Scientist: The target is a peptidase inhibitor family I36 protein from Streptomyces.
Target sequence: MIKKVTLALTLALTASLASAATTATAADHPVREIWGKGKEACPKQAVCLYQDSDYNNDSHDGRGRRIWVITGSTTTIPGGDNEASSVYANIDFPYSSVELYEHHDFGGRYVTNTGGSERGTLKGVHVTPSGDGWAVNFNDTISSVKFTRYDEGF
Starting minibinder sequence: QFSAAEQFERLKKQLEKQKDDLKKKFGKKAEDLAEKLDKNFKAFQDADGSLVLVSKDGKHQINFGKGKNGDVKLNLAALAALVKHAQ

Predicted structure:
Amino acid sequence: MIKKVTLALTLALTASLASAATTATAADHPVREIWGKGKEACPKQAVCLYQDSDYNNDSHDGRGRRIWVITGSTTTIPGGDNEASSVYANIDFPYSSVELYEHHDFGGRYVTNTGGSERGTLKGVHVTPSGDGWAVNFNDTISSVKFTRYDEGF
Amino acid sequence: QFSAAEQFERLKKQLEKQKDDLKKKFGKKAEDLAEKLDKNFKAFQDADGSLVLVSKDGKHQINFGKGKNGDVKLNLAALAALVKHAQ
């Protein structure tokens, strides 16, 4: 979906030479799809799901590949369910973590990424609930994302 | 190259170095953070070598991503996660 974007256009302009993308619905929606590569394509206070491993950096396409830029909790990832191969959680306080679930609606097993955490591959990660402590293949699995805030006063 | 155990020990040292700042930011909940983590979590590595802490009941985990020279990367959000999960 590359139509009518205000926020995605700014990200597309900074992330790649390709233009793109979509607007008012995208501005209200926590998930935007852009084309790019590298962790630098992920804006602050977003979790970015990358189509390929290593943040799309090995793409043969000069534009990179798809990135789903997620700025809030979402029960679905339009166009991006079961697609992500790498993740960058470019979040900071007041968030503490994001949870990356295998099913829609925060269902199933999940991976917790702290702020600034990077996952160049999902093919050997520990999930919650953990079976026997073994790493699993979570590649092409993530289908919903929950942002967790540190919501106590200090 | 660092093992999960070595990364966990270095994480605890990183937290001890910051304990005054942690108390300032998070108050009483940040007291004895390294000790609380040692008591309640086991250390693993994902395939990329990043440190993962899994609670001993297996119901919670924290991943820090790839670090530098065996040290995990800790921004304020990551510290908040540690404080929150140590409760």
């Amino acid at each position: 979906m590359i139509k009518k974007v205000t926020l995605a256009l700014t990200l597309a302009l900074t992330a790649s030479l390709a233009s793109a993308a979509t607007t008012a619905t995208a501005a209200d929606h926590p998930v935007r799809e852009i084309w790019g590569k590298g962790k630098e394509a992920c804006p602050k206070q977003a979790v970015c799901l990358y189509q390929d491993s290593d943040y799309n950096n090995d793409s043969h396409d000069g534009r990179g590949r798809r990135i789903w830029v997620i700025t809030g909790s979402t029960t679905t990832i339009p166009g991006g369910d079961n697609e992500a191969s790498s993740v960058y959680a470019n979040i900071d306080f007041p968030y503490s973590s994001v949870e990356l679930y295998e099913h829609h609606d925060f269902g199933g097993r999940y991976v917790t990424n702290t702020g600034g955490s990077e996952r160049g591959t999902l093919k050997g990660v520990h999930v919650t609930p953990s079976g026997d402590g073994w790493a699993v293949n979570f590649n092409d699995t993530i289908s919903s994302v929950k942002f967790t805030r540190y919501d106590e006063g200090f | 190259q660092f093992s999960a155990a070595e990364q966990f020990e270095r994480l605890k040292k990183q937290l001890e170095k910051q304990k005054d700042d942690l108390k300032k930011k998070f108050g009483k909940k940040a007291e004895d953070l390294a000790e609380k983590l040692d008591k309640n979590f086991k250390a693993f590595q994902d395939a990329d070598g990043s440190l993962v802490l899994v609670s001993k009941d297996g119901k919670h985990q924290i991943n820090f991503g790839k670090g530098k020279n065996g040290d995990v990367k800790l921004n304020l959000a990551a510290l908040a996660a540690l404080v929150k999960h140590a409760q």
Everything said here about structure or binding is a model's prediction; none of it has been measured in a laboratory.
Take a first variant of that starting design: D to Y at position 48, in a binder loop. What happens?

Colleague: Computed binding goes down sharply, so the starting design remains the current lead. D48 sits lightly against the target's E118, R119, G120 and T121. With Y48, the model no longer places this part of the interface with confidence. One likely factor is the loss of a negative charge near the target's positive R119.

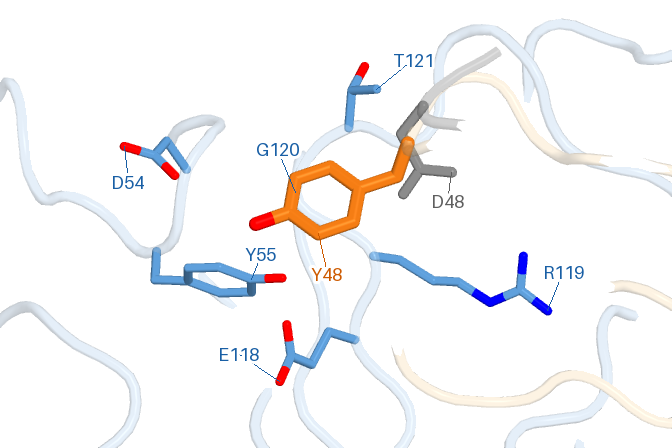
Close-up of D to Y at position 48, old side chain gray and new one orange, with the target's D54, Y55, E118, R119, G120 and T121 in blue. In every panel, a dashed line is a polar contact in that particular model; only those that persist from model to model count as bonds in the text.

Scientist: Next, V to F at position 83, in the binder's helix 3. How does that do?

Colleague: It is predicted to be very harmful, and the lead stays as it is. The direct contact doesn't show why: V83 rests on the target's Y150, and so does F83. The differences lie nearby. Binder A80 loses the target's F93, A77 loses its backbone hydrogen bond to D92, and N75 trades the backbone of I91 for that of G115. Perhaps the larger ring disturbs how the helix settles.

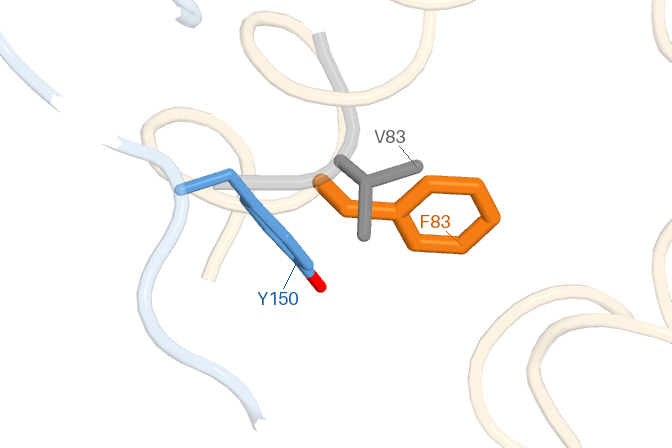
Close-up of V to F at position 83, with the target's Y150.

Scientist: Now three swaps together: D to K at position 46 in strand 1, Q to A at 61 in strand 3, and N to Y at 75 in a loop.

Colleague: By the model, this variant is far less likely to bind than the current lead, which is kept. D46 forms a salt bridge with the target's R119, hydrogen-bonds to H126 and touches V125. Q61 hydrogen-bonds to the backbone of H126, and N75 to the backbone of I91 while touching G115. None of the three replacements has a confident placement. K46 would put a positive charge where D46 meets positive R119, which probably hurts, but the three can't be separated.

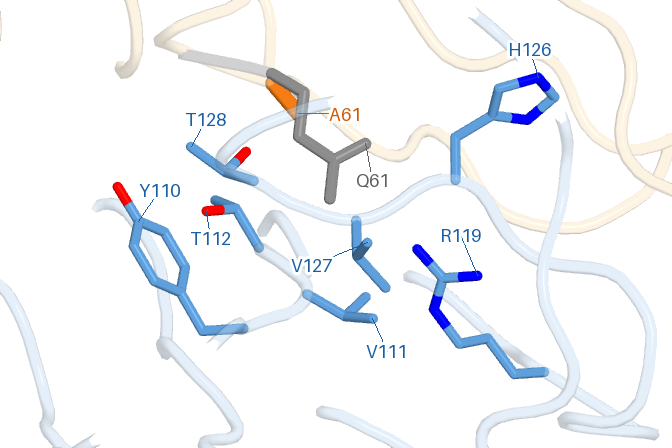
Close-up of Q to A at position 61, laid onto the earlier design's pose, with the target's Y110, V111, T112, R119, H126, V127 and T128.

Scientist: And A to P at position 81, in helix 3?

Colleague: Much worse computed binding, so it isn't carried forward. A81 touches the target's S96; P81 keeps that and adds F154. Elsewhere, binder F26 loses Y150, N63 loses R119 and N75 loses its hydrogen bond to the backbone of I91, while Q61 gains bonds to T112. Proline is poorly suited to the middle of a helix, so a strained helix 3 is a plausible cause.

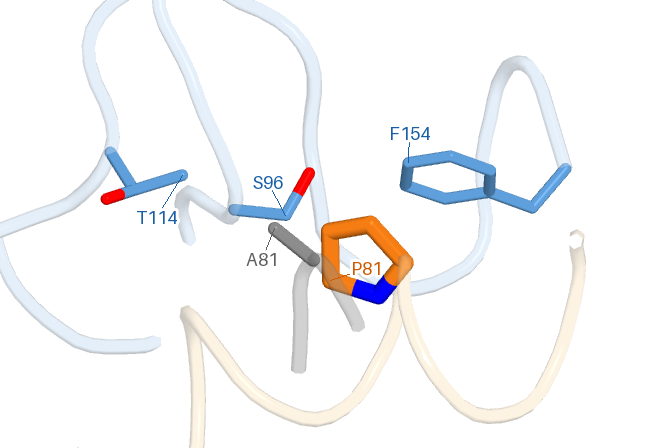
Close-up of A to P at position 81, with the target's S96, T114 and F154.

Scientist: Turn to helix 1, then, with F to I at position 26.

Colleague: The model expects serious harm, and the lead is unchanged. F26 lies against the target's F93 and Y150, two aromatic residues. I26 keeps only a light touch on Y150. Binder A80 also loses F93 but picks up F154, and A81 loses S96. Isoleucine is greasy but has no aromatic ring, and that may be what is missed here.

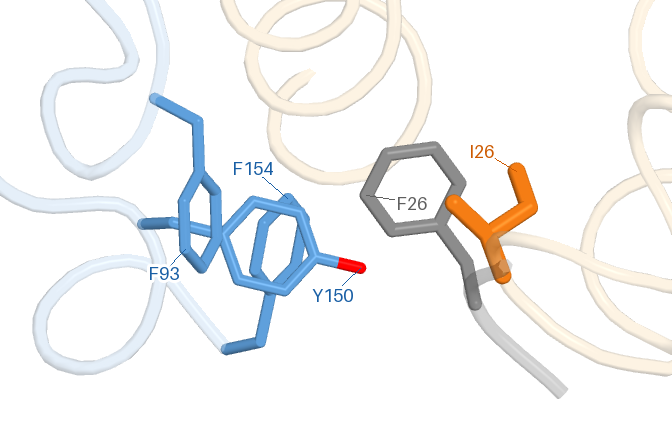
Close-up of F to I at position 26, with the target's F93, Y150 and F154.

Scientist: What about F to Y at position 26, F to T at 44 in strand 1 and A to W at 80 in helix 3, all at once?

Colleague: Computed binding falls a long way, and the lead holds. F26 covers the target's F93 and Y150, F44 covers H126 and G133, and A80 fits against F93, S96 and Y150. The model has no trusted position for any of the new side chains. Threonine offers much less greasy surface than phenylalanine, and tryptophan is far bulkier than alanine, so either could contribute. The variant doesn't say which swap matters most.

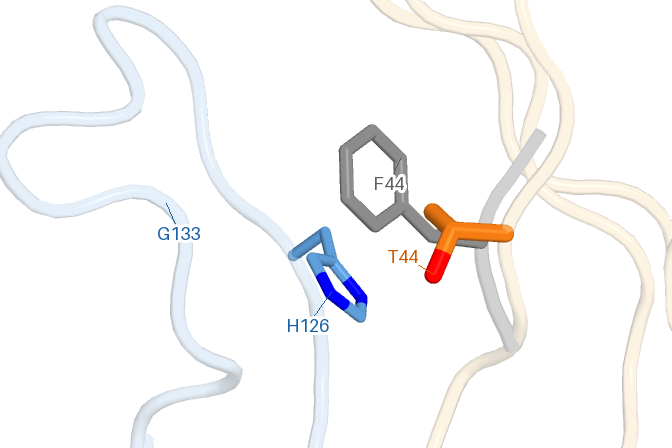
Close-up of F to T at position 44, with the target's H126 and G133.

Scientist: Consider L to F at position 76, also in helix 3.

Colleague: Predicted to be harmful, though less drastically so than the others; the lead stays. L76 touches the target's F93. F76 still does, and its backbone gains a hydrogen bond to D92. Against that, binder A80 loses F93, V83 loses Y150, and K84 loses its bond to the backbone of R149. The extra bulk may cost more around it than it earns directly.

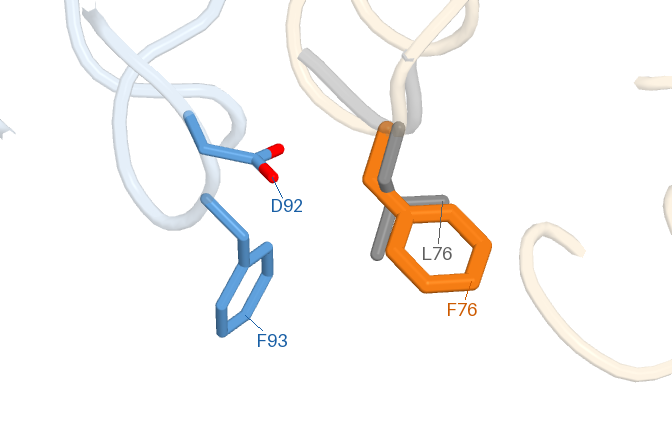
Close-up of L to F at position 76, with the target's D92 and F93.

Scientist: Another set of three: G to P at position 65 and N to S at 75, both in loops, and A to H at 77 in helix 3.

Colleague: This one is less likely to bind, by the model, and isn't kept. P65 touches the target's S117, where G65 only brushes S117 and E118. S75 loses N75's bond to the backbone of I91 and merely grazes G115. H77 gives up its backbone bond to D92 but reaches S96, G115 and the backbone of Y95. Meanwhile binder L76 and A80 both lose F93. Serine's shorter side chain could explain the lost bond at 75, but the overall result belongs to all three swaps.

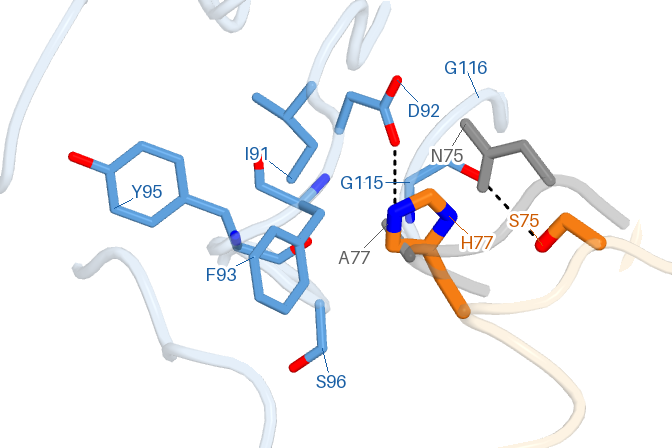
Close-up of A to H at position 77 and N to S at position 75, with the target's I91, D92, F93, Y95, S96, G115 and G116.

Scientist: Then F to Y at position 26, this time alone.

Colleague: A large predicted loss, even though the aromatic ring is kept. The lead is still the starting design. F26 touches the target's F93 and Y150; Y26 touches Y150 and F154 instead. Binder L76 also loses F93, and N75 loses both I91 and G115. The added hydroxyl makes the ring more polar, which may suit this greasy patch less well.

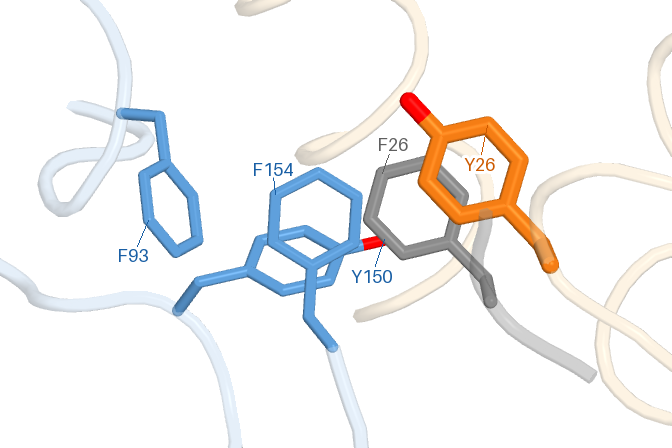
Close-up of F to Y at position 26, with the target's F93, Y150 and F154.

Scientist: Move to strand 3: N to Q at position 63.

Colleague: Computed binding goes up, and this variant becomes the current lead, so Q63 is carried forward. N63 pairs through its backbone with the target's T112 and T114 and touches R119. Q63 keeps the backbone pairing with T114 and the contact with R119, and its side chain adds hydrogen bonds to N113, S117 and the backbone of E118. Both residues end in the same polar amide group, so the likely advantage is glutamine's extra length. Binder D48 and Q61 gain hydrogen bonds too.

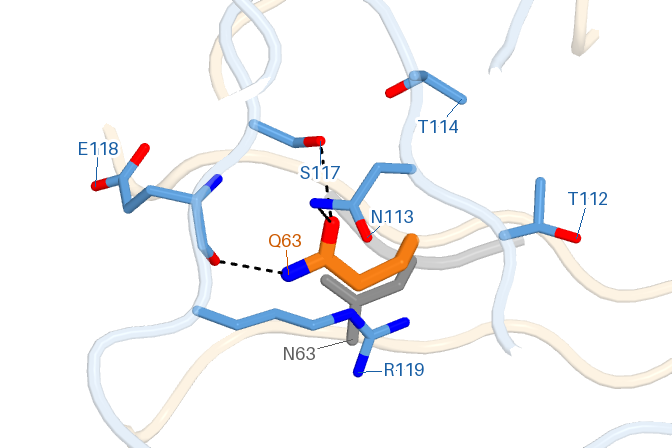
Close-up of N to Q at position 63, with the target's T112, N113, T114, S117, E118 and R119.

Scientist: On that new lead, A to L at position 81 in helix 3?

Colleague: It's predicted to be harmful, so the lead with Q63 stays. A81 touches the target's S96, and L81 touches S96 and S97. Binder A78 gains T114, but Q61 loses its bond to R119 and Q63 loses its backbone pairing with T114. A larger greasy side chain beside two serines seems a poor exchange.

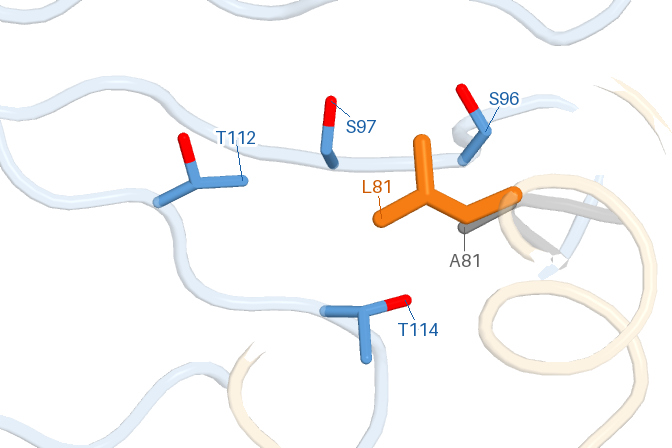
Close-up of A to L at position 81, with the target's S96, S97, T112 and T114.

Scientist: Now G to P at position 65 with A to P at 80 and A to L at 81.

Colleague: Computed binding drops, and none of the three is carried forward. P65 gains a firmer contact with the target's S117. P80 swaps F93 for F154 while keeping Y150, and L81 only skims S96, S97 and T148. Binder D48 loses its bond to the backbone of G120, Q61 its bond to R119, and Q63 its bond to N113. Losing those polar contacts may matter, but the blame can't be divided.

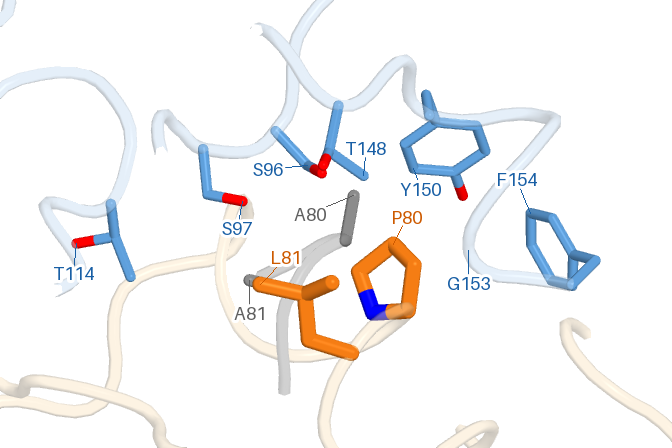
Close-up of A to P at position 80 and A to L at position 81, with the target's S96, S97, T114, T148, Y150, G153 and F154.

Scientist: How about Q to T at position 63, N to S at 75 and A to Q at 78 in helix 3?

Colleague: The model rates this variant far below the current lead, which remains. T63 still bonds to the target's T112, T114 and S117, but Q63's contacts with N113, R119 and the backbone of E118 are gone. S75 bonds to the backbone of G115 but loses that of I91. Q78 settles on T114, which A78 only grazes. Threonine's shorter reach at 63 is a reasonable suspect, though not an isolated one.

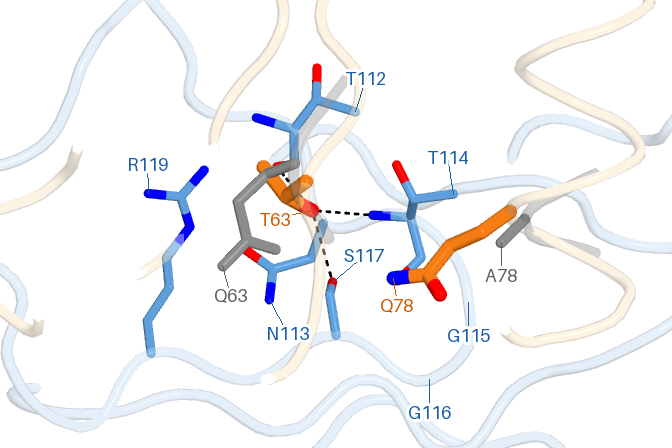
Close-up of Q to T at position 63 and A to Q at position 78, with the target's T112, N113, T114, G115, G116, S117 and R119.

Scientist: Next, A to W at position 47 in a loop, F to Y at 64 in strand 3, and K to A at 84 in helix 3.

Colleague: Less likely to bind, by the model, so the lead doesn't change. W47 keeps the backbone pairing with the target's G124 and adds K123, while Y64 gains a contact with T114. At 84, the lysine's hydrogen bonds to the backbone of R149, Y150 and E152 disappear, leaving only contact with Y150 and F154. Alanine has no polar group to replace them, which may outweigh the gains.

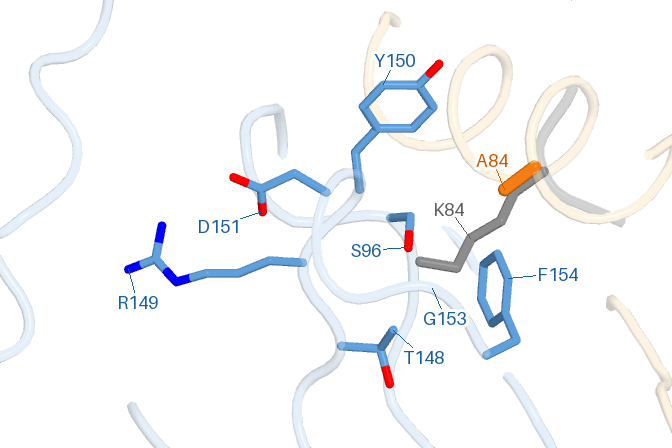
Close-up of K to A at position 84, with the target's S96, T148, R149, Y150, D151, G153 and F154.

Scientist: And A to P at position 80 by itself?

Colleague: Predicted to be badly harmful; the lead with Q63 stands. A80 touches the target's F93 and Y150, whereas P80 touches S96 and Y150. Binder Q63 loses its bond to N113 and its backbone pairing with T114, and D48 loses the backbone of G120. As at 81, proline's poor fit within a helix is a likely reason.

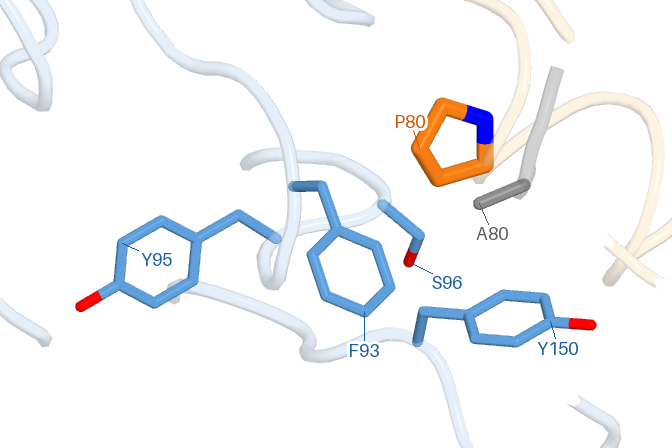
Close-up of A to P at position 80, with the target's F93, Y95, S96 and Y150.

Scientist: Does L to F at position 76 behave differently now that Q63 is in place?

Colleague: No, computed binding goes down again, and L76 is kept. F76 holds the target's F93 and gains a backbone hydrogen bond to D92, with no contact lost. The contacts therefore don't explain the result.

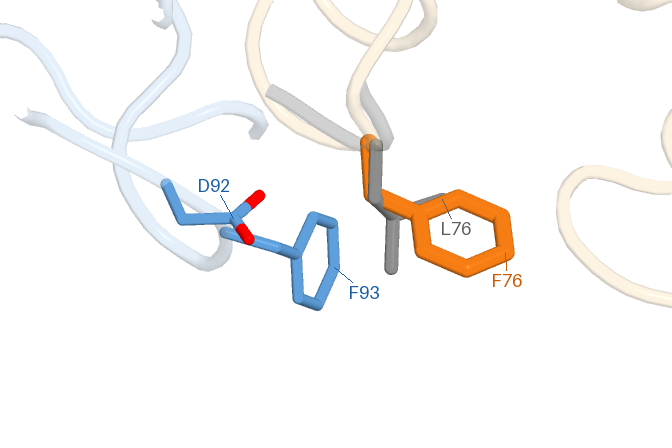
Close-up of L to F at position 76 on the lead carrying Q63, with the target's D92 and F93.

Scientist: Try F to Y at position 8 in helix 1, together with A to N at 77 and A to P at 80 in helix 3.

Colleague: This variant is predicted to be helpful and becomes the current lead, with all three swaps carried forward. Position 8 has no steady target contact before or after. N77 only skims the target's F93, S96 and Y150, where A77 touches D92, and P80 keeps just Y150. Farther away, binder D48 gains a salt bridge with R119, and Q61 gains Y110. That new pairing of opposite charges may help. P80 alone is harmful on the previous lead, so its effect seems to depend on its partners, but whether Y8, N77 or both make the difference is unresolved.

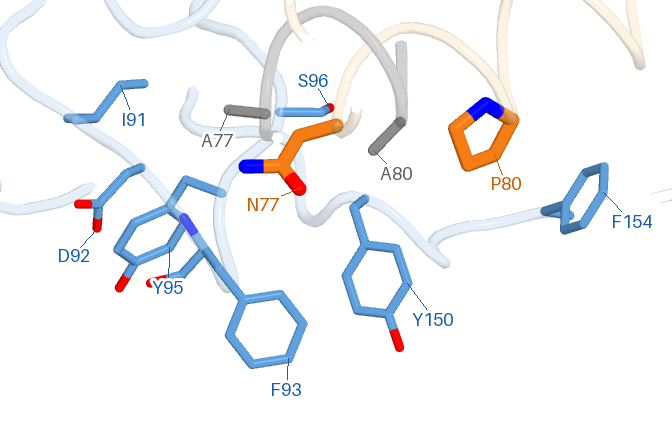
Close-up of A to N at position 77 and A to P at position 80, with the target's I91, D92, F93, Y95, S96, Y150 and F154.

Scientist: So which design finishes as the overall best, and what does it carry?

Colleague: That last variant does. It has Q63, Y8, N77 and P80, and its computed binding is far above the starting design's.
Final design sequence: QFSAAEQYERLKKQLEKQKDDLKKKFGKKAEDLAEKLDKNFKAFQDADGSLVLVSKDGKHQIQFGKGKNGDVKLNLNALPALVKHAQ

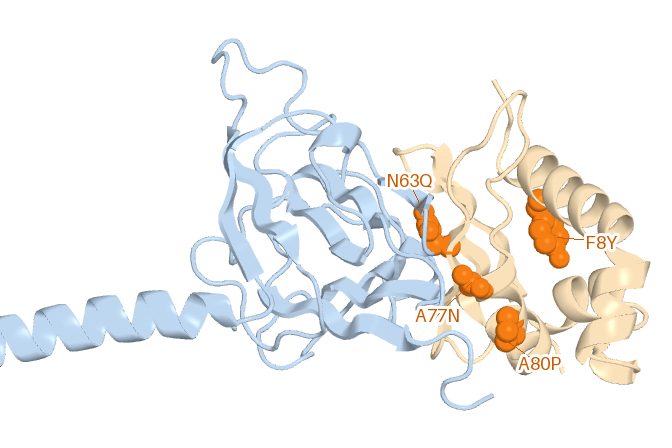
The whole final complex, target pale blue and binder pale orange, with side chains that differ from the start as orange spheres.

Scientist: What does this target seem to want from a binder?

Colleague: The predictions favor a polar, well-matched edge built from strands 1 and 3 and the loops beside them. Acidic residues suit positions 46 and 48, where both aspartates pair with the target's R119 in the final model. Y48 fails alone; K46 fails only in company. Position 63 favors a long, neutral, polar side chain: glutamine beats asparagine directly, while threonine loses ground alongside other swaps. Q61 reaches the target's T112, H126 and T128, so a side chain that can hydrogen-bond looks worth keeping there. K73 pairs with the target's E118, though no variant changes it.

Scientist: And the greasier contacts?

Colleague: F44 rests on the target's H126 and G133, and its only replacement, threonine, fails within a group. At 26, phenylalanine is favored over isoleucine and tyrosine in the starting design, although F26 is no longer among the main contacts in the final model. In helix 3, extra bulk is a risk: F76 loses on both leads, and F83 and L81 lose as well. Proline at 81 is best avoided, and proline at 80 is favored only alongside Y8 and N77. Above all, a new contact isn't proof of a gain, since several variants add one and still fall behind.